Reading a nanobody interface on a mechanosensitive channel domain protein

Lys25 is the most distinctive residue of this site: a positive charge on a target helix, at the edge of a largely nonpolar surface. The target is a mechanosensitive ion channel domain-containing protein from Thiobacillus sp., and the binder is a nanobody of 119 residues. Both the structures and the rankings here are computed, read from a structure prediction model's own judgement of the interface; nothing is measured. Binder residues are numbered straight along the chain, not by an antibody scheme.

Target sequence: MNRRLDIEVGVAYGSDPAQVVALLKRVIAATPDVAQHPEPTVLFLRLGASSLDFSVRACTHDFSNWANVRSDLMTRIYAALNEAGIEIPFPQQDLHLRSVSEQAAAMLATPRPTADES

Starting binder sequence: EVQLVESGGGVVQPGGSLRLSCAASGSIFSIEFMAWYRQAPGKQRELVALITSAGDIASADSVKGRFTISRVNAKDTVYLQMNSLRPEDTALYYCYMLVDERDRFDDYWGQGTLVTVSS

Co-folded model of the target and the binder:
């Protein structure tokens, strides 16, 4: 029985999304207590007000040690981003204060013209 | 298991237009986002534009107002409409997709299509 880990990571606009995805996948693969099954995933969540927002979703086999595994994974992600020169916007990653729920509801009701056109 | 095939590149005069397309095939459940990148000789790869599954779009400042990314909802295809082309837009353009294959997420690159802007 596995414990689910969900880590949101925001990077500055100007960052290369494909580089971020590749980096996150490599960090996950190098983290020894992360379960290979179910396979970890990297999601691109949204274009935030000040950041490109990603999510790392993985599991750990160590149900009682999950907080240490989560902390290790977060530390490795931060170190890898810093080494790659990828800027991490400060302290509002989870609370962007751009009223996401309010604006997201409005945006879900009205499709974007370029998304609906081919 | 997923392959991306770009098309639409070529030689065009400054001020001209081109439309790039990239079609994905293979074991695809959904595509998280699609993007166009470019790389000029001797330069680093750069993001040109992206479009998310929700339809949100971001573009590099150097191409805003000239390039438009779009996707076809019924197909796994992304387009890049390039207008008012300049010599500095000369590069190998390749598409990128982050794909949900139902039991895994993986990213894919096409092999690229060359765009040359010269008189």
């Amino acid at each position: 029985m596995n414990r689910r880990l969900d880590i949101e990571v925001g990077v500055a606009y100007g960052s290369d999304p494909a580089q971020v995805v590749a980096l996150l996948k490599r960090v996950i693969a190098a983290t020894p207590d992360v379960a290979q099954h179910p396979e970890p995933t990297v999601l691109f969540l949204r274009l935030g007000a000040s950041s490109l927002d990603f999510s790392v979703r993985a599991c750990t086999h160590d149900f009682s040690n999950w907080a240490n595994v989560r902390s290790d994974l977060m530390t490795r992600i931060y170190a890898a981003l810093n080494e790659a020169g990828i800027e991490i916007p400060f302290p509002q990653q989870d609370l962007h204060l751009r009223s996401v729920s309010e604006q997201a509801a409005a945006m879900l009701a009205t499709p974007r013209p370029t998304a609906d056109e081919s | 298991e997923v392959q991306l095939v770009e098309s639409g590149g070529g030689v065009v005069q400054p001020g001209g237009s081109l439309r790039l397309s990239c079609a994905a095939s293979g074991s695809i459940f959904s595509i998280e986002f699609m993007a166009w990148y470019r790389q000029a000789p001797g330069k680093q790869r750069e993001l040109v534009a992206l479009i998310t599954s929700a339809g949100d779009i971001a573009s590099a400042d150097s191409v805003k107002g000239r390039f438009t990314i779009s996707r076809v909802n019924a197909k796994d295809t992304v387009y890049l409409q390039m207008n008012s082309l300049r010599p500095e837009d000369t590069a190998l353009y390749y598409c990128y997709m982050l794909v949900d294959e139902r039991d895994r997420f993986d990213d894919y690159w096409g092999q690229g299509t060359l765009v040359t802007v010269s008189s």

In the starting model, the binder's Asp106 and Asp107, both in CDR3, form salt bridges with the target's Lys25. Near the other end of the site, the binder's Arg45 pairs with the target's Asp16. Between them, the binder's Phe33, Leu50, Tyr96 and Leu98 cover nonpolar target residues, among them Pro17, Ala18, Val21, Phe44 and Leu47. Each candidate below is compared with the incumbent, the best design so far.

Q: The starting design is the incumbent. The mutation F105T swaps a large aromatic in CDR3 for a small polar residue. How does it rank?

A: It ranks better and becomes the incumbent. Phe105 lies against the target's Thr41 and Leu43. Thr105 keeps Thr41, and its backbone now hydrogen-bonds to Lys25, while the binder's Glu32 picks up Leu43. A smaller, polar side chain probably suits this mixed edge better.

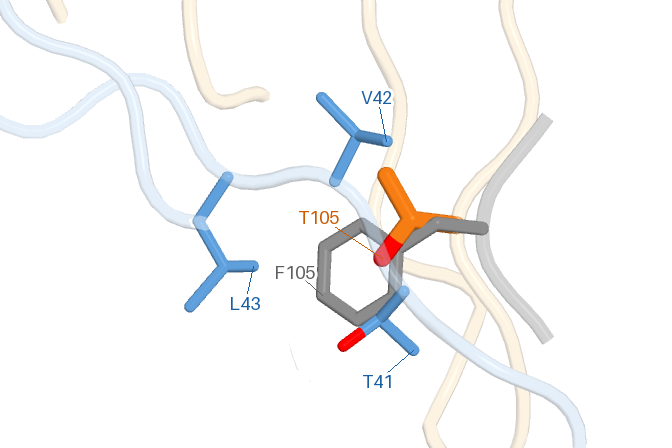
Close-up of F105T with the target's Thr41, Val42 and Leu43; the old side chain is gray, the new one orange and the target blue. These views use one predicted model apiece and draw its polar contacts as dashes; some don't hold up in repeat predictions, and the text doesn't count them.

Q: At the same CDR3 position, T105L replaces the polar threonine with a nonpolar leucine. Better or worse?

A: Far worse, so Thr105 stays. The incumbent's contacts here are the backbone hydrogen bond to Lys25 and packing on Thr41. With leucine, the model cannot settle on a binding arrangement, so there are no new contacts to interpret. The loss of polarity may matter.

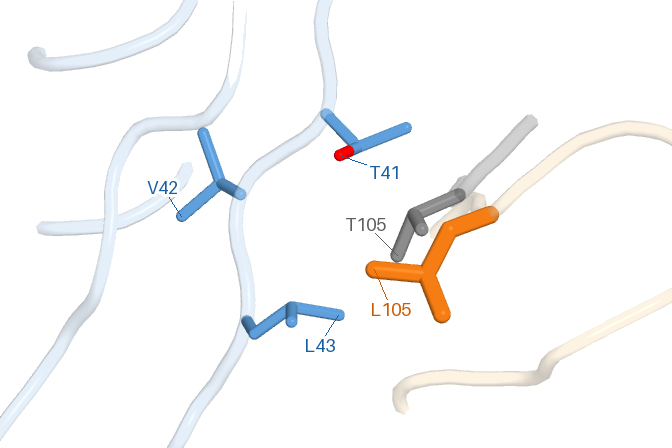
Close-up of T105L with the target's Thr41, Val42 and Leu43.

Q: Y96E, also in CDR3, puts a negative charge where an aromatic ring was. What happens?

A: The candidate ranks far worse and is dropped. Tyr96 rests on the target's Ala18, and with Glu96 no reliable pose emerges. A likely reason is the loss of the aromatic ring that covers this small nonpolar residue.

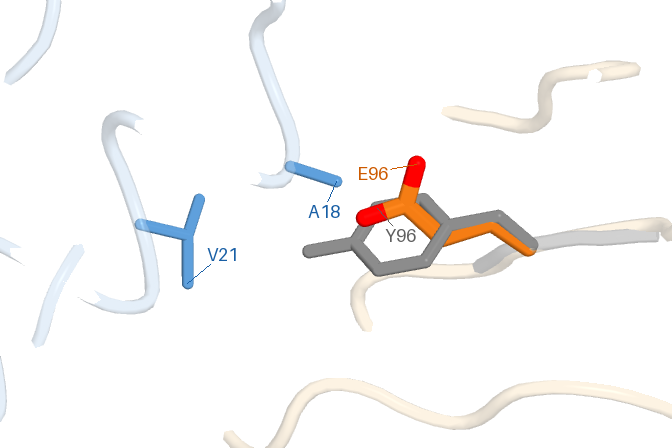
Close-up of Y96E, laid onto the earlier design's pose, with the target's Ala18 and Val21.

Q: F33D/D107E pairs a new charge in CDR1 with a slightly longer acid in CDR3. Does the pair help?

A: No, it ranks far worse, and the incumbent stands. Phe33 packs on the target's Pro17 and Phe44; Asp107 touches Val21 and forms a salt bridge with Lys25. The model loses its confidence in the whole arrangement. A charge at position 33 fits poorly beside nonpolar neighbours, a plausible cause, but the two mutations are not separated.

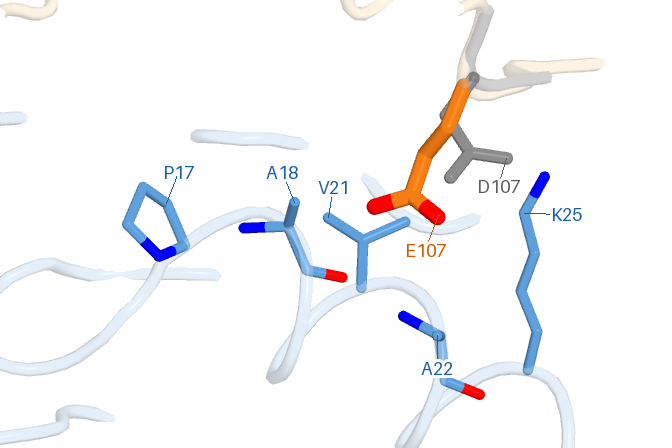
Close-up of D107E, laid onto the earlier design's pose, with the target's Pro17, Ala18, Val21, Ala22 and Lys25.

Q: Y96L/D106Y makes two CDR3 changes, aromatic to aliphatic and acid to aromatic. Where does it rank?

A: Far below the incumbent, which is kept. Before the change, Tyr96 covers the target's Ala18 and Asp106 pairs with Lys25. Afterwards the predicted pose is too uncertain to read. Either the missing ring or the missing charge could be responsible, and this pair cannot say which.

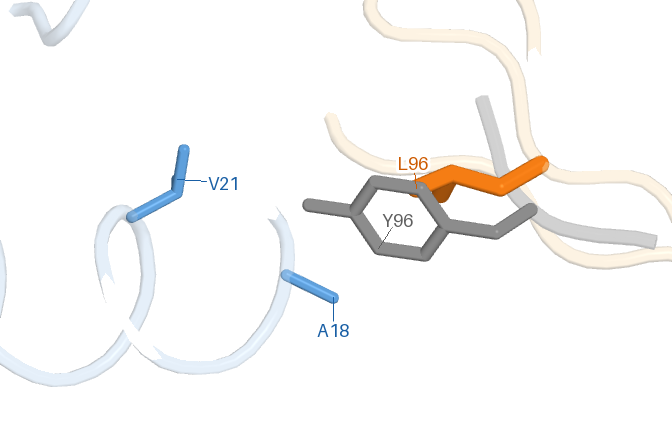
Close-up of Y96L with the target's Ala18 and Val21.

Q: L50F/D107S enlarges a nonpolar residue in CDR2 and removes an acid from CDR3. What is the result?

A: This one also ranks far worse and goes no further. The binder's Leu50 packs on the target's Leu47, while Asp107 contacts Val21 and pairs with Lys25. No trustworthy contacts replace them, and the blame cannot be divided between the two mutations.

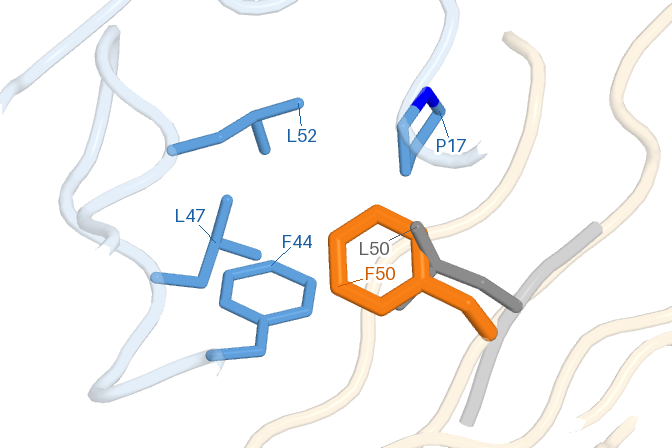
Close-up of L50F with the target's Pro17, Phe44, Leu47 and Leu52.

Q: F33L/I57K trades one nonpolar side chain for another in CDR1 and adds a positive charge in CDR2. Any gain?

A: The two designs rank about level, so the incumbent is retained. Leu33 holds the same target residues as Phe33, Pro17 and Phe44, and position 57 only grazes Leu47 either way. Elsewhere, the binder's Leu98 gains Phe44, Ala58 lets go of Leu47, and Thr105 loses its backbone bond to Lys25. Position 33 seems to need nonpolar bulk more than a ring.

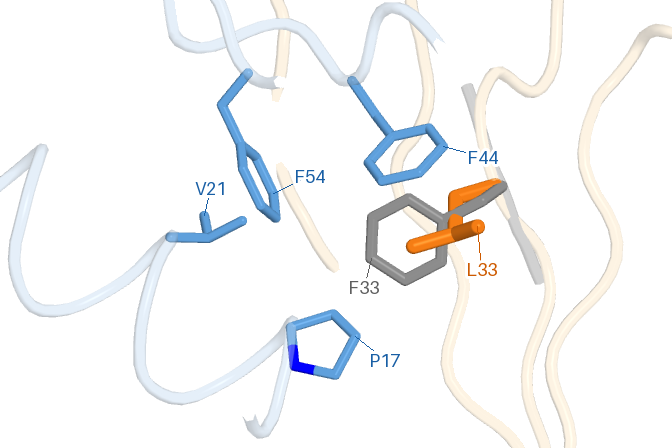
Close-up of F33L with the target's Pro17, Val21, Phe44 and Phe54.

Q: F33Y keeps the ring in CDR1 and adds a hydroxyl group. How does this candidate compare?

A: It falls far behind, and Phe33 remains. The phenylalanine sits on the target's Pro17 and Phe44; with tyrosine, the model no longer commits to a pose. The added polar group is probably unwelcome among nonpolar neighbours.

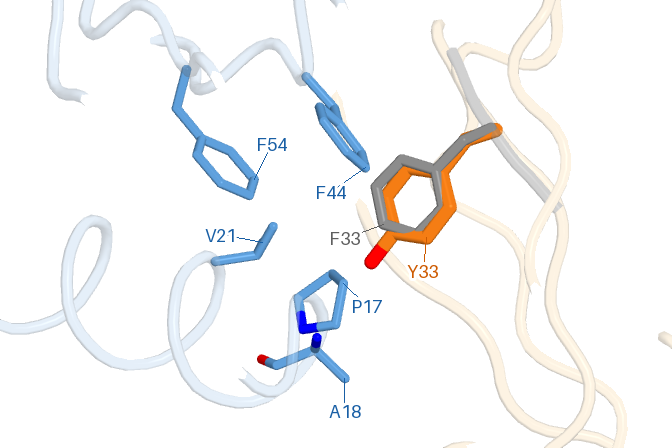
Close-up of F33Y with the target's Pro17, Ala18, Val21, Phe44 and Phe54.

Q: A58M lengthens a small nonpolar side chain in CDR2. Better or worse?

A: Better, and it becomes the new incumbent. Ala58 reaches only the target's Leu47, whereas Met58 packs on Tyr13, Leu47 and Leu52. The binder's Leu50 also gains Pro17. The longer side chain likely covers more nonpolar surface.

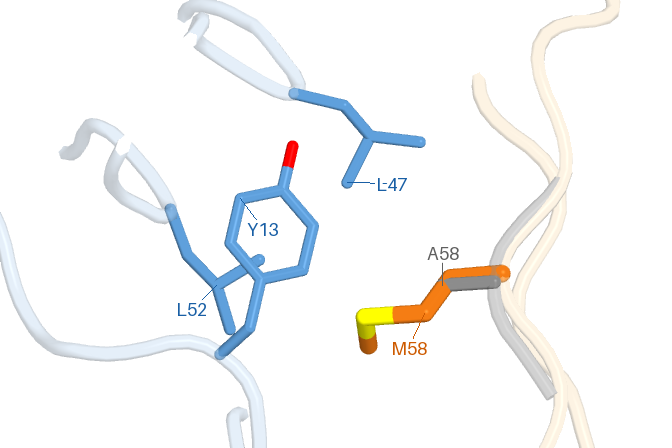
Close-up of A58M with the target's Tyr13, Leu47 and Leu52.

Q: F33A/Y96F shrinks the CDR1 phenylalanine and strips the hydroxyl from the CDR3 tyrosine. What follows?

A: The ranking drops far below the incumbent, which holds. Phe33 had covered the target's Pro17 and Phe44, and Tyr96 had covered Ala18; the new model gives no dependable view of either. Alanine offers much less surface, which may contribute, but Y96F could matter too.

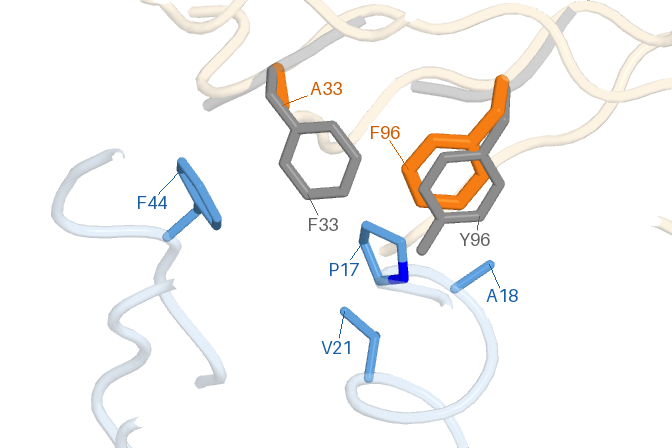
Close-up of F33A/Y96F, laid onto the earlier design's pose, with the target's Pro17, Ala18, Val21 and Phe44.

Q: M58V replaces the CDR2 methionine with a shorter, branched nonpolar residue. Does it hold its rank?

A: It ranks worse, so methionine stays. Met58 touches the target's Tyr13, Leu47 and Leu52, but Val58 keeps only Tyr13. Its shorter reach is the likely reason.

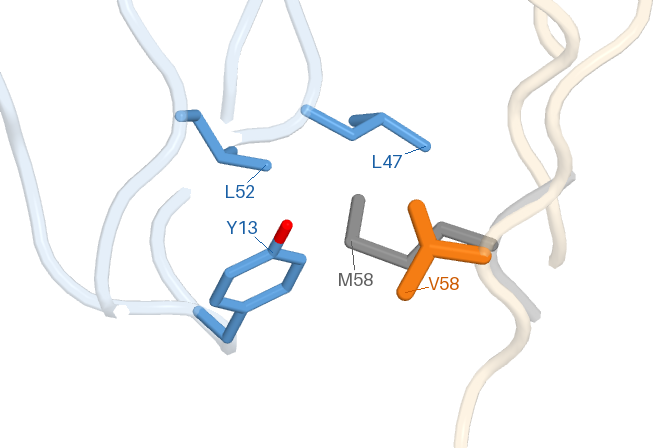
Close-up of M58V with the target's Tyr13, Leu47 and Leu52.

Q: T105L returns, now in an incumbent carrying Met58. Does the new background change its ranking?

A: No, it is again far worse and is set aside. This time the contacts can be read: Leu105 packs on the target's Thr41 and Leu43, but the backbone bond to Lys25 is gone. The binder's Glu32 also loses its hydrogen bond to the backbone of Phe44, and Arg104 leaves Glu39. Extra nonpolar contact apparently does not repay the polar losses.

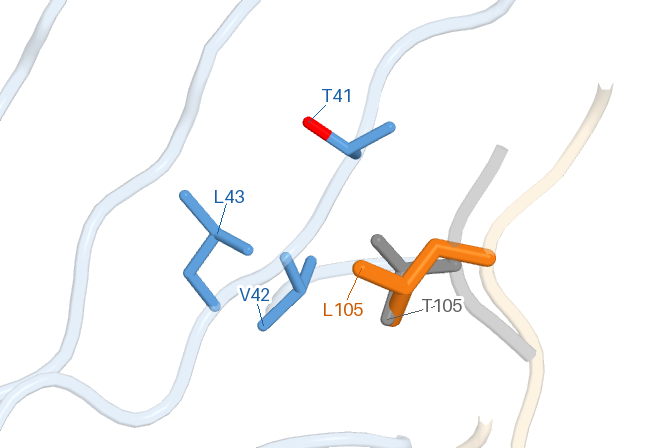
Close-up of T105L with the target's Thr41, Val42 and Leu43.

Q: I57L exchanges two nonpolar residues of similar size in CDR2. What does it do?

A: Essentially nothing: the ranking is about the same, and the incumbent is kept. Both side chains only brush the target's Leu47, so position 57 probably has little influence.

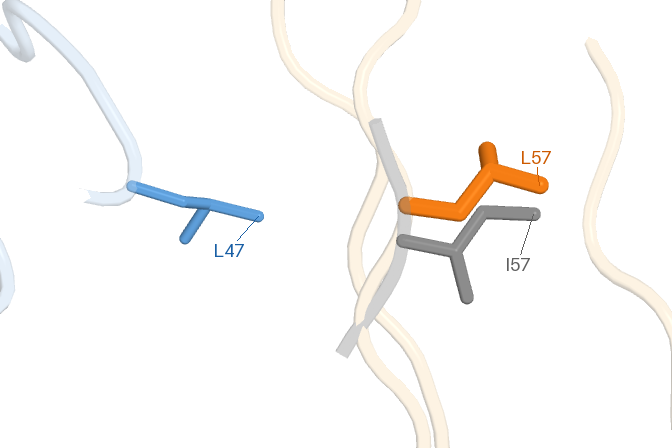
Close-up of I57L with the target's Leu47.

Q: L98Y brings a larger, partly polar ring into CDR3. Which way does it go?

A: Neither way clearly; it ranks about even and is not carried forward. Leu98 packs on the target's Val21 and Leu43. Tyr98 packs on Val21, Lys25 and Val42 and hydrogen-bonds to the backbone of Val42. Thr105 gains a side-chain hydrogen bond to Lys25, but Asp106 and Asp107 lose their salt bridges with it. Gains and losses may cancel.

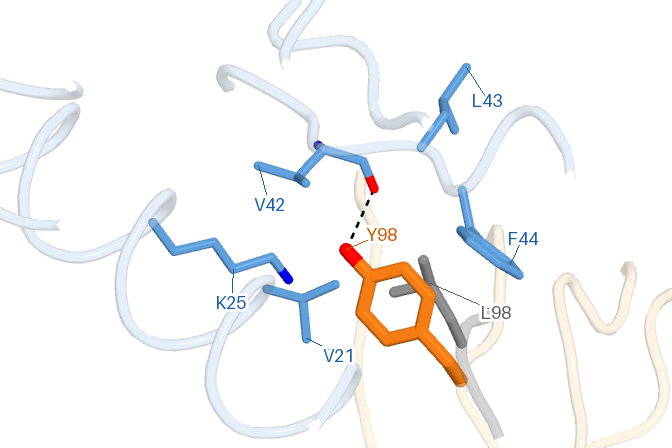
Close-up of L98Y with the target's Val21, Lys25, Val42, Leu43 and Phe44.

Q: Y96R/D103P puts a positive charge and a proline into CDR3. How does the pair fare?

A: Far worse, leaving the incumbent in place. Tyr96 packs on the target's Ala18, while Asp103 is only marginally near Glu39. The new pose is not reliable enough to read. Losing the ring at 96 may matter, although the proline could also disturb the loop.

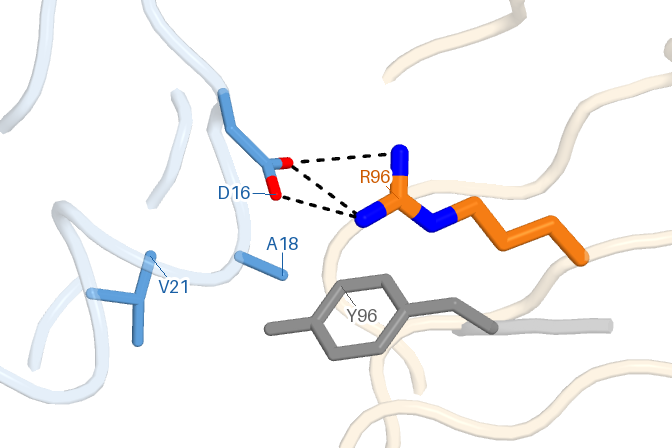
Close-up of Y96R with the target's Asp16, Ala18 and Val21.

Q: E32S shortens an acidic side chain in CDR1 to a small polar one. Is that tolerated?

A: It is not; the candidate ranks far worse and is rejected. Glu32 packs on the target's Leu43 and hydrogen-bonds to the backbone of Phe44, while Ser32 makes no lasting contact. Asp100 picks up Leu43, but Arg104 loses Glu39 and Asp106 loses Lys25. Serine is probably too short for this role.

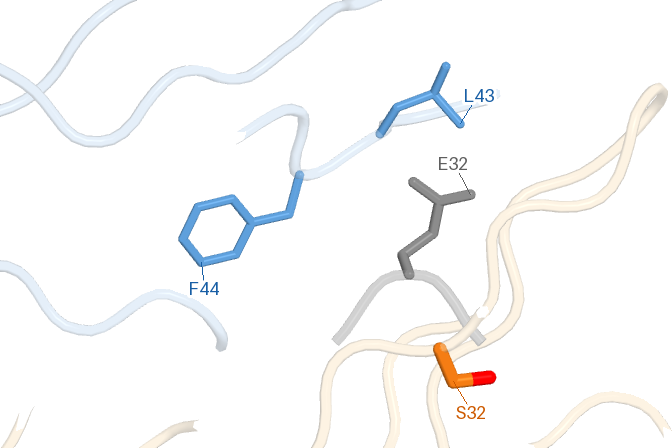
Close-up of E32S with the target's Leu43 and Phe44.

Q: T52Y places a large aromatic ring in CDR2 where a small threonine was. Better or worse?

A: Far worse, and Thr52 is kept. The threonine packs on the target's Phe44 and Leu47; the tyrosine model offers no believable placement. Size is a reasonable suspect.

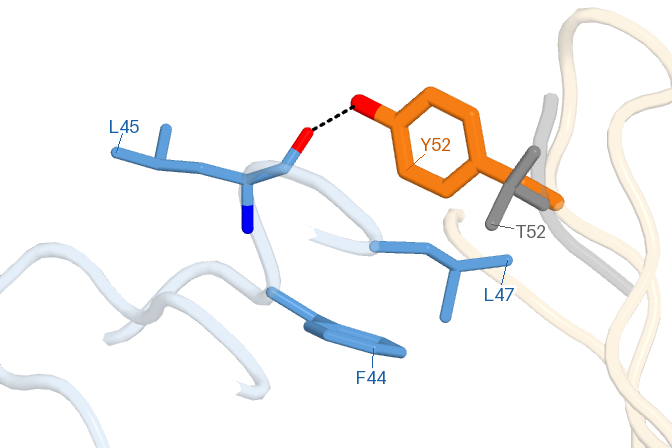
Close-up of T52Y with the target's Phe44, Leu45 and Leu47.

Q: T105F restores the starting design's phenylalanine in CDR3, now beside Met58. Does it recover ground?

A: It ranks far worse, and Thr105 survives. Phe105 packs on the target's Thr41 and Leu43, but the backbone bond to Lys25 disappears, along with Glu32's bond to the Phe44 backbone and Arg104's contact with Glu39. As with leucine, nonpolar bulk seems a poor exchange here.

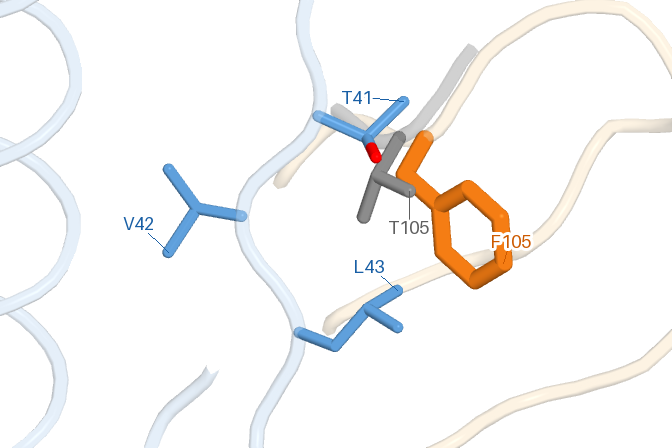
Close-up of T105F with the target's Thr41, Val42 and Leu43.

Q: E32N/D107W replaces a CDR1 acid with its neutral, slightly shorter relative and a CDR3 acid with a large aromatic. What is the outcome?

A: The pair ranks better and becomes the incumbent. Asn32 keeps Leu43 and the hydrogen bond to the backbone of the target's Phe44, and now packs on Phe44 too. Trp107 gives up Asp107's salt bridge with Lys25 but packs on Val21, Ala22 and Lys25. Broader aromatic cover may compensate for the lost charge, though neither mutation is tested alone.

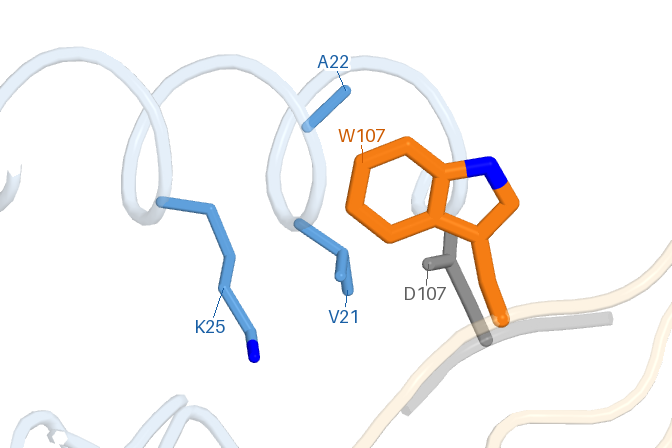
Close-up of D107W with the target's Val21, Ala22 and Lys25.

The overall best design is this incumbent, carrying E32N, A58M, F105T and D107W. It ranks far better than the starting design, and its predicted interface is confident. One loose end remains: the binder's Asp106 no longer pairs with Lys25 and sits close to the target's Glu39, a like charge.

Final binder sequence: EVQLVESGGGVVQPGGSLRLSCAASGSIFSINFMAWYRQAPGKQRELVALITSAGDIMSADSVKGRFTISRVNAKDTVYLQMNSLRPEDTALYYCYMLVDERDRTDWYWGQGTLVTVSS

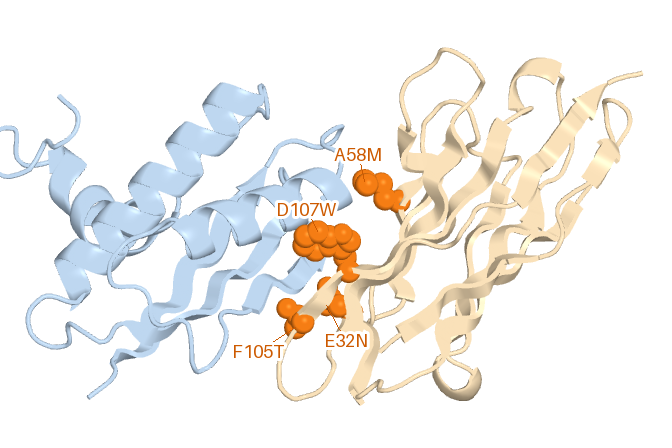
The whole final complex, with the target pale blue, the binder pale orange and the side chains that differ from the start shown as orange spheres.

What does this target want from a binder? The predictions favor a nonpolar side chain at position 33, against Pro17 and Phe44: phenylalanine or leucine serves, while tyrosine does not. Position 58 favors long, flexible methionine over alanine or valine, to cover Tyr13, Leu47 and Leu52. Position 105 favors threonine, with leucine and phenylalanine both ranking far lower. That backbone bond to Lys25 cannot be the whole explanation, since F33L/I57K loses it without losing rank.

Position 32 favors a side chain that can reach the backbone of Phe44, as glutamate and asparagine do and serine does not. Tyrosine at 96 is best kept over Ala18; only glutamate is tested there alone, but every replacement ranks far worse. Threonine at 52 is safer than a bulky ring. Tryptophan at 107 looks promising over Val21, Ala22 and Lys25, though its share of the gain is unproven. Positions 57 and 98 tolerate the changes tried. The unchanged Tyr37 and Arg45 keep their modelled polar contacts with Asp16, a sensible pair to preserve.